The starting design is a nanobody modelled against a BlaI/MecI/CopY family transcriptional regulator from Lachnospiraceae, where it sits across the target's strands and reaches a neighboring helix. Every structure and binding outcome here comes from computation, and none has been measured.

Target sequence: MQTLTRKEEQIMQAVWQIGHPCLISEILKKDTTLKRNTVAPGIITLTKKGYLKVDSIGKSMTRTGRAYAPIVTQHAYDEQQKLIQCVVDSQTTKDGILNYIQLLIDTNQADDAFRANLKEKIEK

Starting nanobody: QVKLEESGGGLVQAGRSLRLSCAASEHLSSSIAVGWFRQAPGKERESVAVIITSSGKISYADSVKGRFTISRDNAKKTLYLQMNSLKPEDTAVYYCAADVPRPDPDFSWGQGTQVTVSS

Computed backbone of the complex, before any changes:
């Protein structure tokens, strides 16, 4: 999953908050600090990075609008960012990974399946 | 720039069928979407059927669902519209359209083909 710039993340936050396939005009309405000349090319980049897809074409217009839907969920993105932050905050990458595993355990996000799989990998 | 040429229009009795064809100068997958639009005299142009090329997702206007079928032959660079159970209300100029890959949609249009449905 490729990393996002600050503006790309801002666009994705608007798309996730809308919660349905959405037009650029809806994104601009959702976050009025965004400009069309930022969002339009950013949408192309986000589609290329695998974060968005064209879901449908708008109806009943002389000029049709593309409706975009997220491929990457906000939850999946947020979990990746937590892992990255643990690594950045640690002296070594390995320490960061261990700290992230500890975070999952401490917040009850390490279910039985995850624990079993982790144990299997450690015992070889 | 993609060029589009429609064919298959004409005068037909209500209840009968027609098949429209649209020859494209480039592979259909080079466009984000391909589709058929129509315009009756004095009305706005409306979408009839659209394919999103990457996913294959198809959308139809409510007025044609169950009667019209859009399809494509990528090898022949051809888009089709099978129109069954035609009604006088389907009388319009039918346009083939392709949505080129740009930040904003900018459809390339054919010249249109007349379909006239008599009672």
């Amino acid at each position: 999953m490729q990393t996002l710039t600050r503006k790309e993340e801002q666009i994705m936050q608007a798309v996730w908050q809308i919660g349905h396939p959405c037009l650029i005009s809806e994104i601009l309405k959702k976050d009025t600090t965004l400009k069309r000349n930022t969002v339009a090319p950013g949408i192309i980049t986000l589609t290329k990075k695998g974060y968005l897809k064209v879901d449908s074409i708008g109806k009943s217009m002389t000029r049709t609008g593309r409706a975009y839907a997220p491929i990457v969920t906000q939850h999946a993105y947020d979990e990746q960012q937590k892992l990255i932050q643990c690594v950045v905050d640690s002296q070594t990458t390995k320490d960061g990974i261990l700290n992230y595993i500890q975070l999952l355990i401490d917040t009850n996000q390490a279910d039985d399946a995850f624990r079993a799989n982790l144990k299997e990998k450690i015992e070889k | 720039q993609v060029k589009l040429e429609e064919s298959g229009g004409g005068l037909v009795q209500a209840g009968r069928s027609l098949r429209l064809s649209c020859a494209a100068s480039e592979h259909l997958s080079s466009s984000i979407a391909v589709g058929w639009f129509r315009q009756a005299p004095g009305k706005e142009r409306e979408s009839v059927a659209v394919i999103i090329t990457s996913s294959g997702k198809i959308s139809y206007a409510d007025s044609v669902k169950g009667r019209f079928t859009i399809s494509r032959d990528n090898a022949k660079k051809t888009l089709y519209l099978q129109m069954n159970s035609l009604k006088p209300e389907d009388t319009a100029v039918y346009y083939c359209a392709a949505d080129v890959p740009r930040p904003d949609p900018d459809f390339s249009w054919g010249q249109g083909t007349q379909v006239t449905v008599s009672s």

Residues are numbered sequentially along each chain, not by an antibody scheme. In CDR1, I32 rests against the target's V54 and R66. The binder's A33, V50, I52 and F107 gather around target I57, while K57 in CDR2 pairs with target D55. CDR3 holds target R66 through a salt bridge from D99 and backbone hydrogen bonds from V100, R102 and P103. Each variant is made from, and compared with, the best design so far, called the template.

The first variant changes S to D at position 54, a CDR2 residue with no steady hold on the target. Predicted binding stays about the same. The aspartate finds no partner either, which probably explains why the added charge matters so little, and it is not kept.

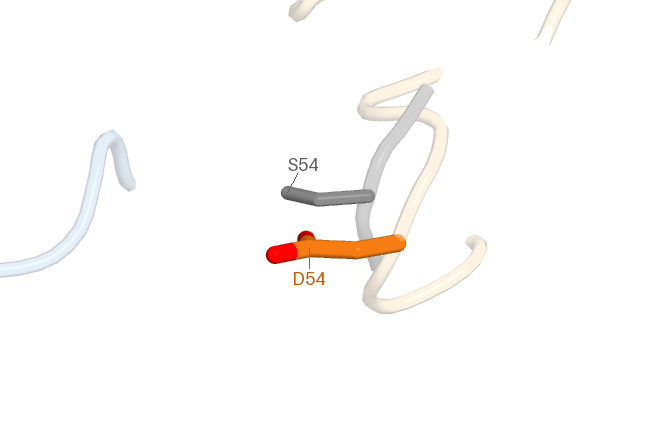
S to D at position 54, with the old side chain gray and the new one orange; target residues, otherwise blue, are too distant to be drawn. Only one of the repeated predictions is pictured each time, with dashes for its possible hydrogen bonds; only those that persist from model to model count as bonds in the text.

Next, I to F at position 32 is paired with P to Y at position 103. I32 touches target V54 and R66, while P103 lies against target A40 and I44 and bonds to R66. The pair comes out behind in the prediction, with no reliable placement on the target. Two aromatic rings may crowd the site, though neither can be singled out.

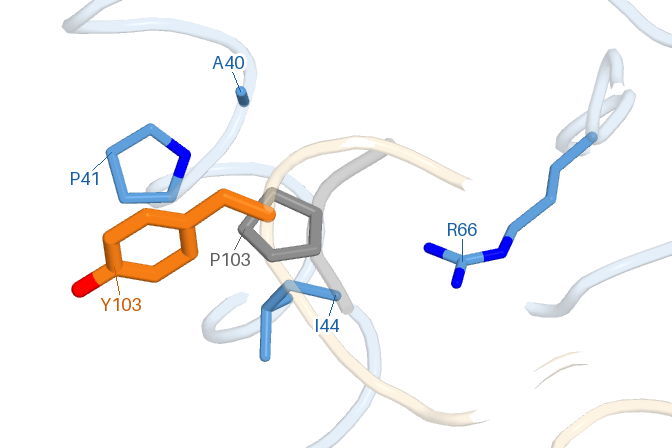
P to Y at position 103, with target A40, P41, I44 and R66.

Four changes follow together: V to N at position 50, D to N at 99, D to K at 104 and P to I at 105. On the target, V50 touches I57, D99 and D104 pair with R66 and R36 respectively, and P105 meets G65 and R66. The result is a large predicted loss, and the binding geometry becomes uncertain. Removing both acids and putting a lysine near an arginine plausibly suits this positive surface poorly.

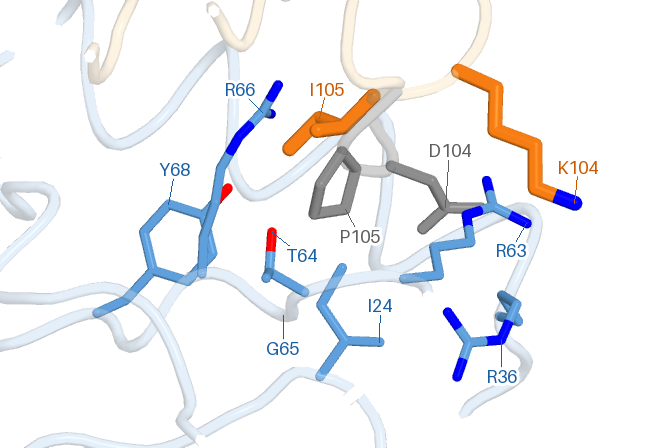
P to I at position 105 and D to K at 104, laid onto the template's pose, with target I24, R36, R63, T64, G65, R66 and Y68.

R to K at position 102 alters a CDR3 residue that bonds to target R66 through its backbone. The prediction is essentially level, so the template stands. Lysine keeps the same bond, as expected for a main-chain contact.

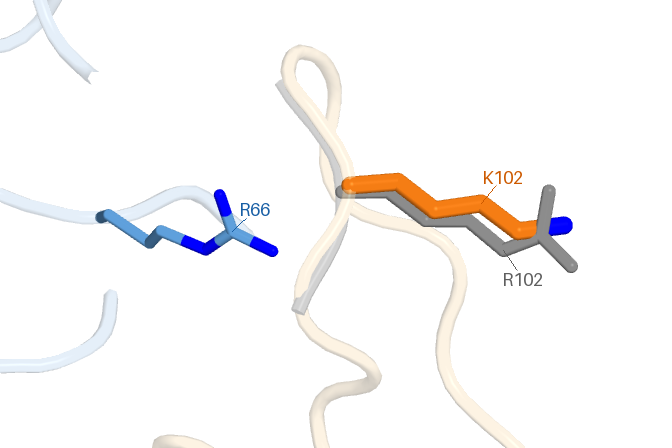
R to K at position 102, beside target R66.

Another variant combines K to N at position 57, P to S at 101, P to H at 105 and F to Y at 107. K57 bonds to target D55, P101 grazes target R66, P105 meets target G65 and R66, and F107 covers target I57 and T64. This set is predicted to impair binding severely. No dependable pose emerges, so the lost charge pair and a looser CDR3 are only candidate causes.

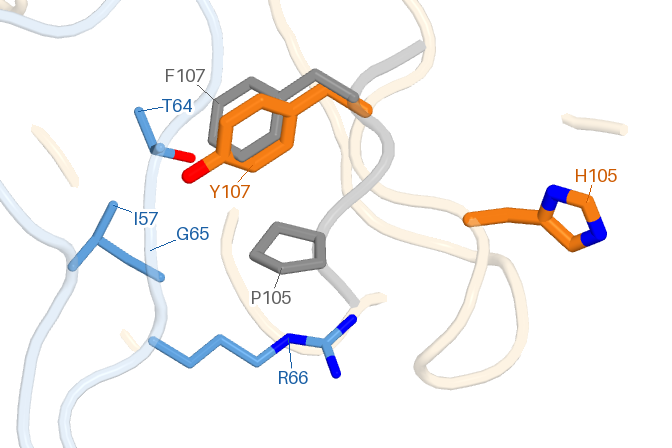
F to Y at position 107 and P to H at 105, laid onto the template's pose, with target I57, T64, G65 and R66.

F to Y at position 107 returns alongside I to H at position 32, replacing the residues that touch target I57 and T64, and V54 and R66, respectively. The variant falls far behind in the prediction and cannot be placed with confidence. Both changes bring polar groups to largely nonpolar contacts, where burying them may be costly.

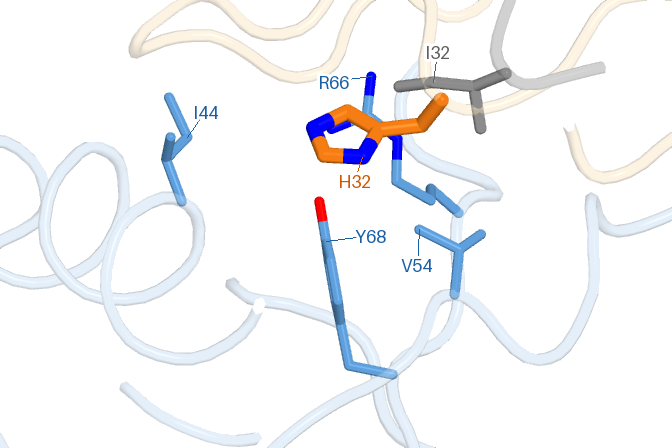
I to H at position 32, with target I44, V54, R66 and Y68.

A to Y at position 33 replaces a CDR1 methyl group that sits against target I57. On its own, it gives a predicted loss. The pose is unresolved, but a likely reading is that tyrosine cannot fit among the binder residues already surrounding that isoleucine.

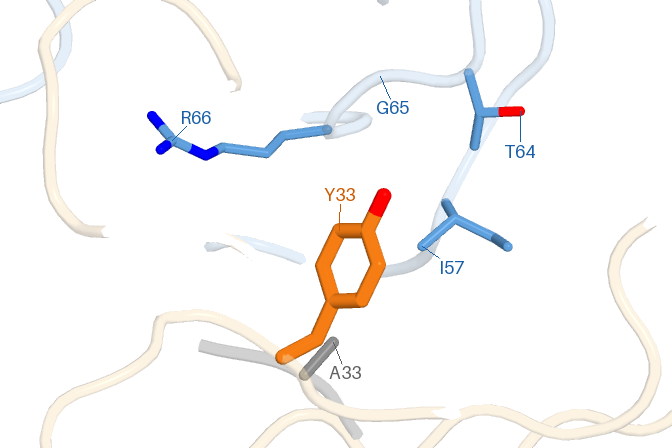
A to Y at position 33, with target I57, T64, G65 and R66.

Within CDR3, R to G at position 102 comes with P to A at position 105. R102 makes a backbone bond to target R66, and P105 leans on target G65 and R66. Together they are predicted to improve binding, and both enter the template. G102 keeps the bond, A105 touches G65, and binder D104 gains its own backbone bond to R66. The more flexible loop may settle better around the arginine, though the credit cannot be divided.

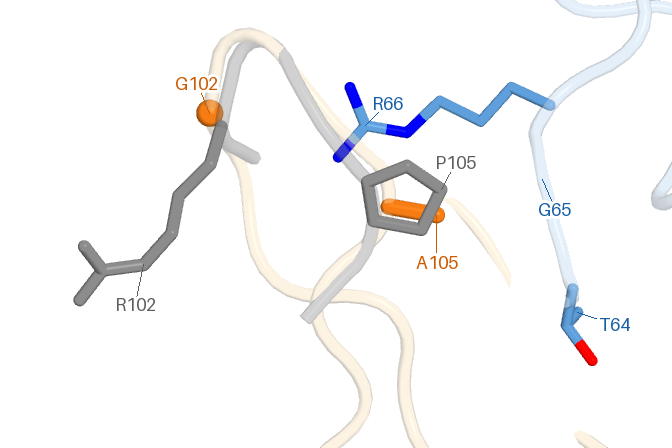
P to A at position 105 and R to G at 102, with target T64, G65 and R66.

The same loop then takes D to N at position 99, V to F at 100, P to T at 103 and D to R at 104. D99, V100 and D104 all engage target R66, D104 also pairs with target R36, and P103 touches target I44. A heavy predicted loss follows, without a trustworthy pose. Repulsion between the new arginine and R36 would fit the earlier lysine result, but neither change is tested alone.

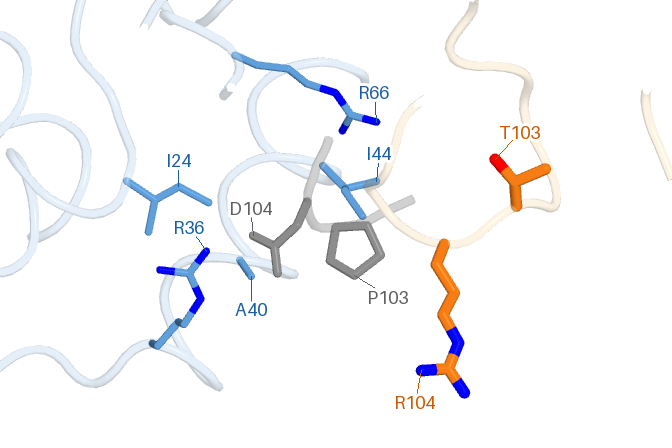
P to T at position 103 and D to R at 104, laid onto the template's pose, with target I24, R36, A40, I44 and R66.

I to T at position 52 is tried with A to D at position 105. In the template, I52 lies along target V54, D55 and S56, and A105 meets target G65. The prediction puts this variant far behind and leaves its placement unclear. Threonine may cover the strand too thinly, or the short aspartate may bury a charge without a partner.

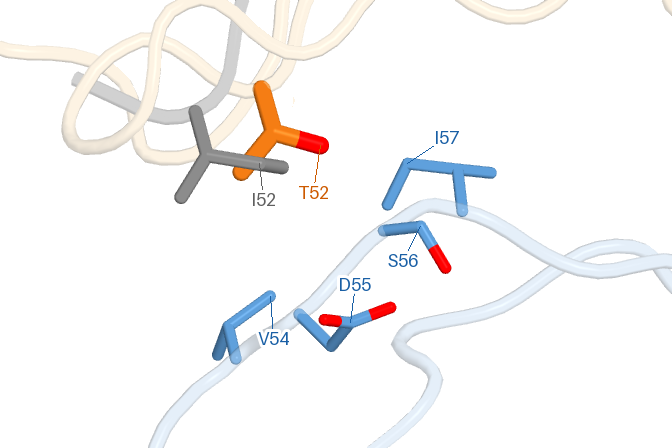
I to T at position 52, with target V54, D55, S56 and I57.

I to L at position 58 swaps a CDR2 residue that makes no lasting target contact. There is no appreciable predicted difference, and the template keeps isoleucine. Leucine also stays clear of the target, the likely reason it has so little effect.

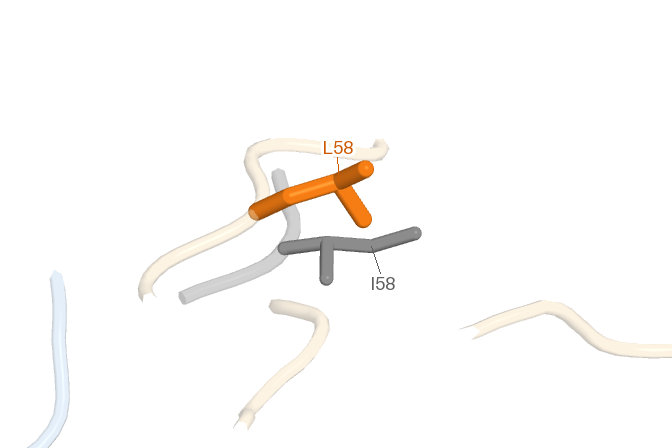
I to L at position 58, with no target residue near enough to be drawn.

A to L at position 33 and K to Y at position 57 replace the binder's contact with target I57 and its salt bridge to target D55. Binding is predicted to suffer greatly, and no firm pose is found. Crowding at 33 would agree with the tyrosine result there, and losing the charge pair may add to it.

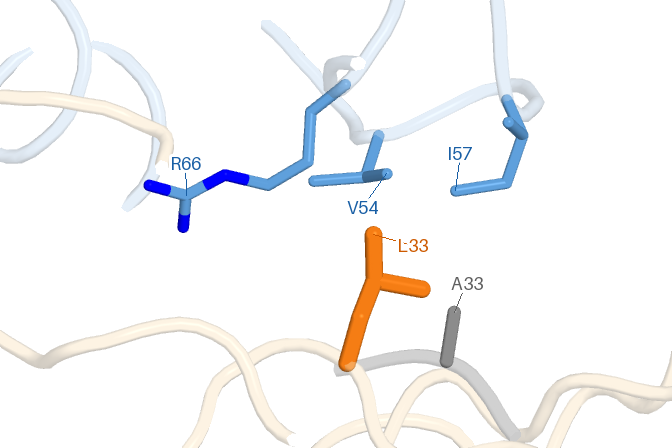
A to L at position 33, with target V54, I57 and R66.

D to E at position 104 lengthens the acid that pairs with target R36 and bonds through its backbone to target R66. It comes out ahead in the prediction and is carried forward. Glutamate preserves both interactions and also nestles against target I24, R36 and A40. The extra methylene apparently adds reach without sacrificing charge.

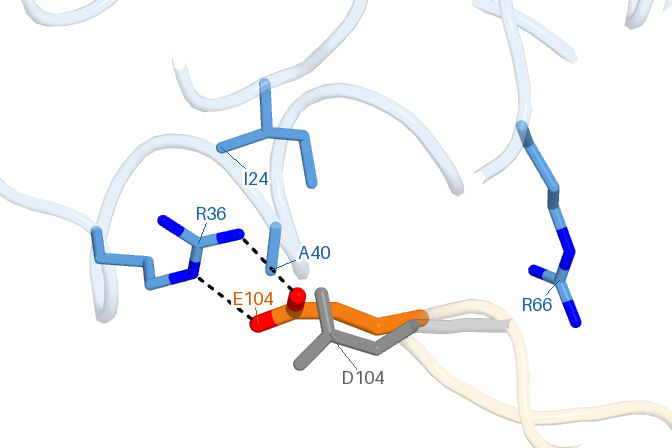
D to E at position 104, with target I24, R36, A40 and R66.

The next variant spans all three loops: I to Y at position 32, S to G at 59, G to A at 102 and F to M at 107. On the target, I32 touches V54 and R66, S59 brushes S56, G102 bonds to R66, and F107 covers I57 and T64. The predicted loss is large. With the pose uncertain, disturbed hydrophobic packing at 32 and 107 is a reasonable but unproven explanation.

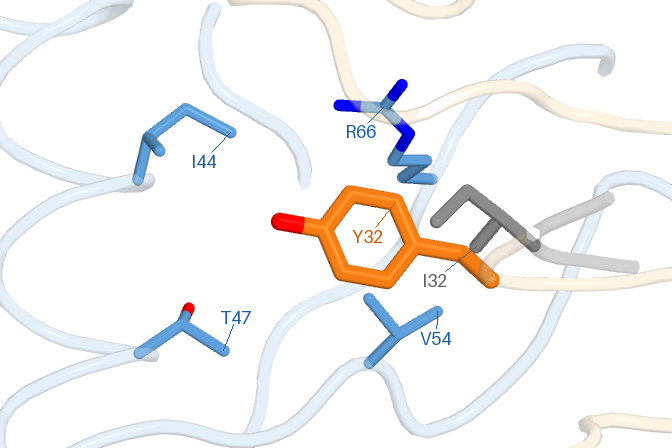
I to Y at position 32, with target I44, T47, V54 and R66.

A to E at position 105 puts a long acid where alanine now touches target G65 and R66. This change is predicted to impair binding. The glutamate hydrogen bonds to target Y68 and the R66 backbone, and binder P103 reaches target A40. However, binder I52 loses target V54, and E104 loses its packing against target I24 and R36. The new bonds may not repay what is disturbed nearby.

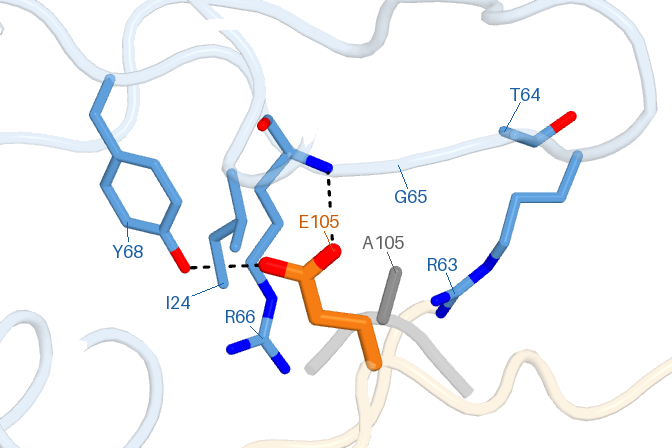
A to E at position 105, with target I24, R63, T64, G65, R66 and Y68.

A to E at position 105 appears again, with I to L at 58, S to Q at 59 and D to N at 99. In the template, A105 touches target G65 and R66, I58 has no steady partner, S59 skims target S56, and D99 forms a salt bridge with R66. The combination yields a predicted gain, and all four changes join the template.

Q59 now hydrogen bonds to the backbone of target I57, and N99 lies against R66 with a hydrogen bond in place of the salt bridge. E105 touches and bonds to both R66 and target Y68. Binder P103 gains target A40, while V50 loses target I57 and E104 again loses its packing on target I24 and R36. Since E105 alone is a loss and L58 alone is neutral, Q59 or N99 probably tips the balance. The glutamine adds an anchor, and neutralizing 99 may make room for another acid near R66.

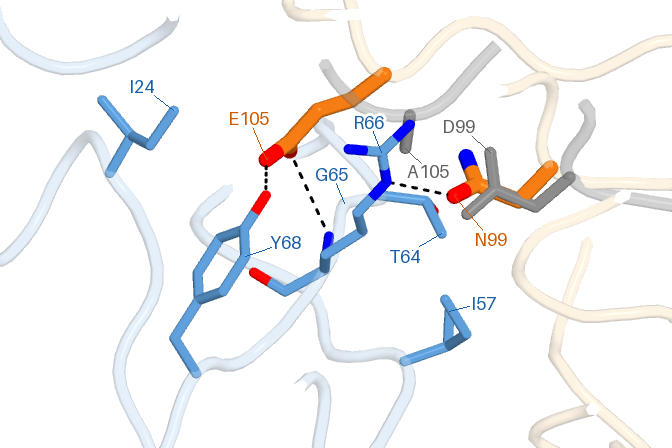
A to E at position 105 and D to N at 99, with target I24, I57, T64, G65, R66 and Y68.

I to F at position 32 is now made alone, enlarging the side chain that meets target V54 and R66. It comes out behind in the prediction. The ring keeps both contacts and adds target I44, and binder P103 picks up target P41, but E105 loses its hold on target Y68. The extra bulk seems to shift the interface at the expense of CDR3.

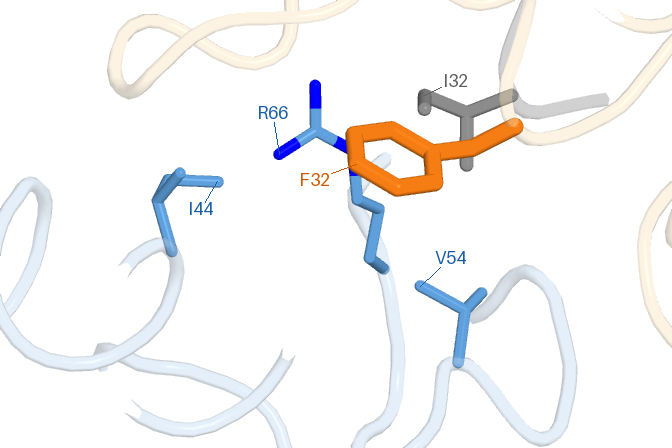
I to F at position 32, with target I44, V54 and R66.

The best design overall therefore carries L58, Q59, N99, G102, E104 and E105. It comes out far ahead of the start in the prediction, with a confidently modelled interface in which framework F37 also touches target T64 and framework E44 pairs with target K59.

Final nanobody: QVKLEESGGGLVQAGRSLRLSCAASEHLSSSIAVGWFRQAPGKERESVAVIITSSGKLQYADSVKGRFTISRDNAKKTLYLQMNSLKPEDTAVYYCAANVPGPEEDFSWGQGTQVTVSS

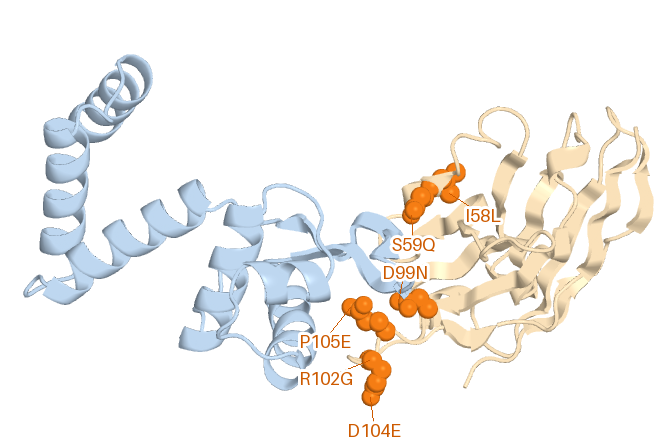
The whole final complex, with the target pale blue, the binder pale orange and side chains that differ from the start as orange spheres.

For this target, the predictions favor a CDR3 that wraps R66, using backbone bonds from binder positions 100 and 102 and a polar side chain at 99. Glycine at 102 is favored together with the removal of proline at 105, and glutamate is preferred to aspartate at 104, although its added packing does not persist in the final model. Glutamate at 105 reaches target Y68 but is favored only in the combination that includes Q59 and N99. Along the target's strands, the favored binder keeps isoleucine at 32 and 52, a small alanine at 33, phenylalanine at 107, and lysine at 57 opposite target D55. The predictions argue against aromatic rings at 32 and bulk at 33. Less certainly, since those changes come only in groups, they also discourage positive charge at 104, replacing P103, and polar side chains at the hydrophobic contacts.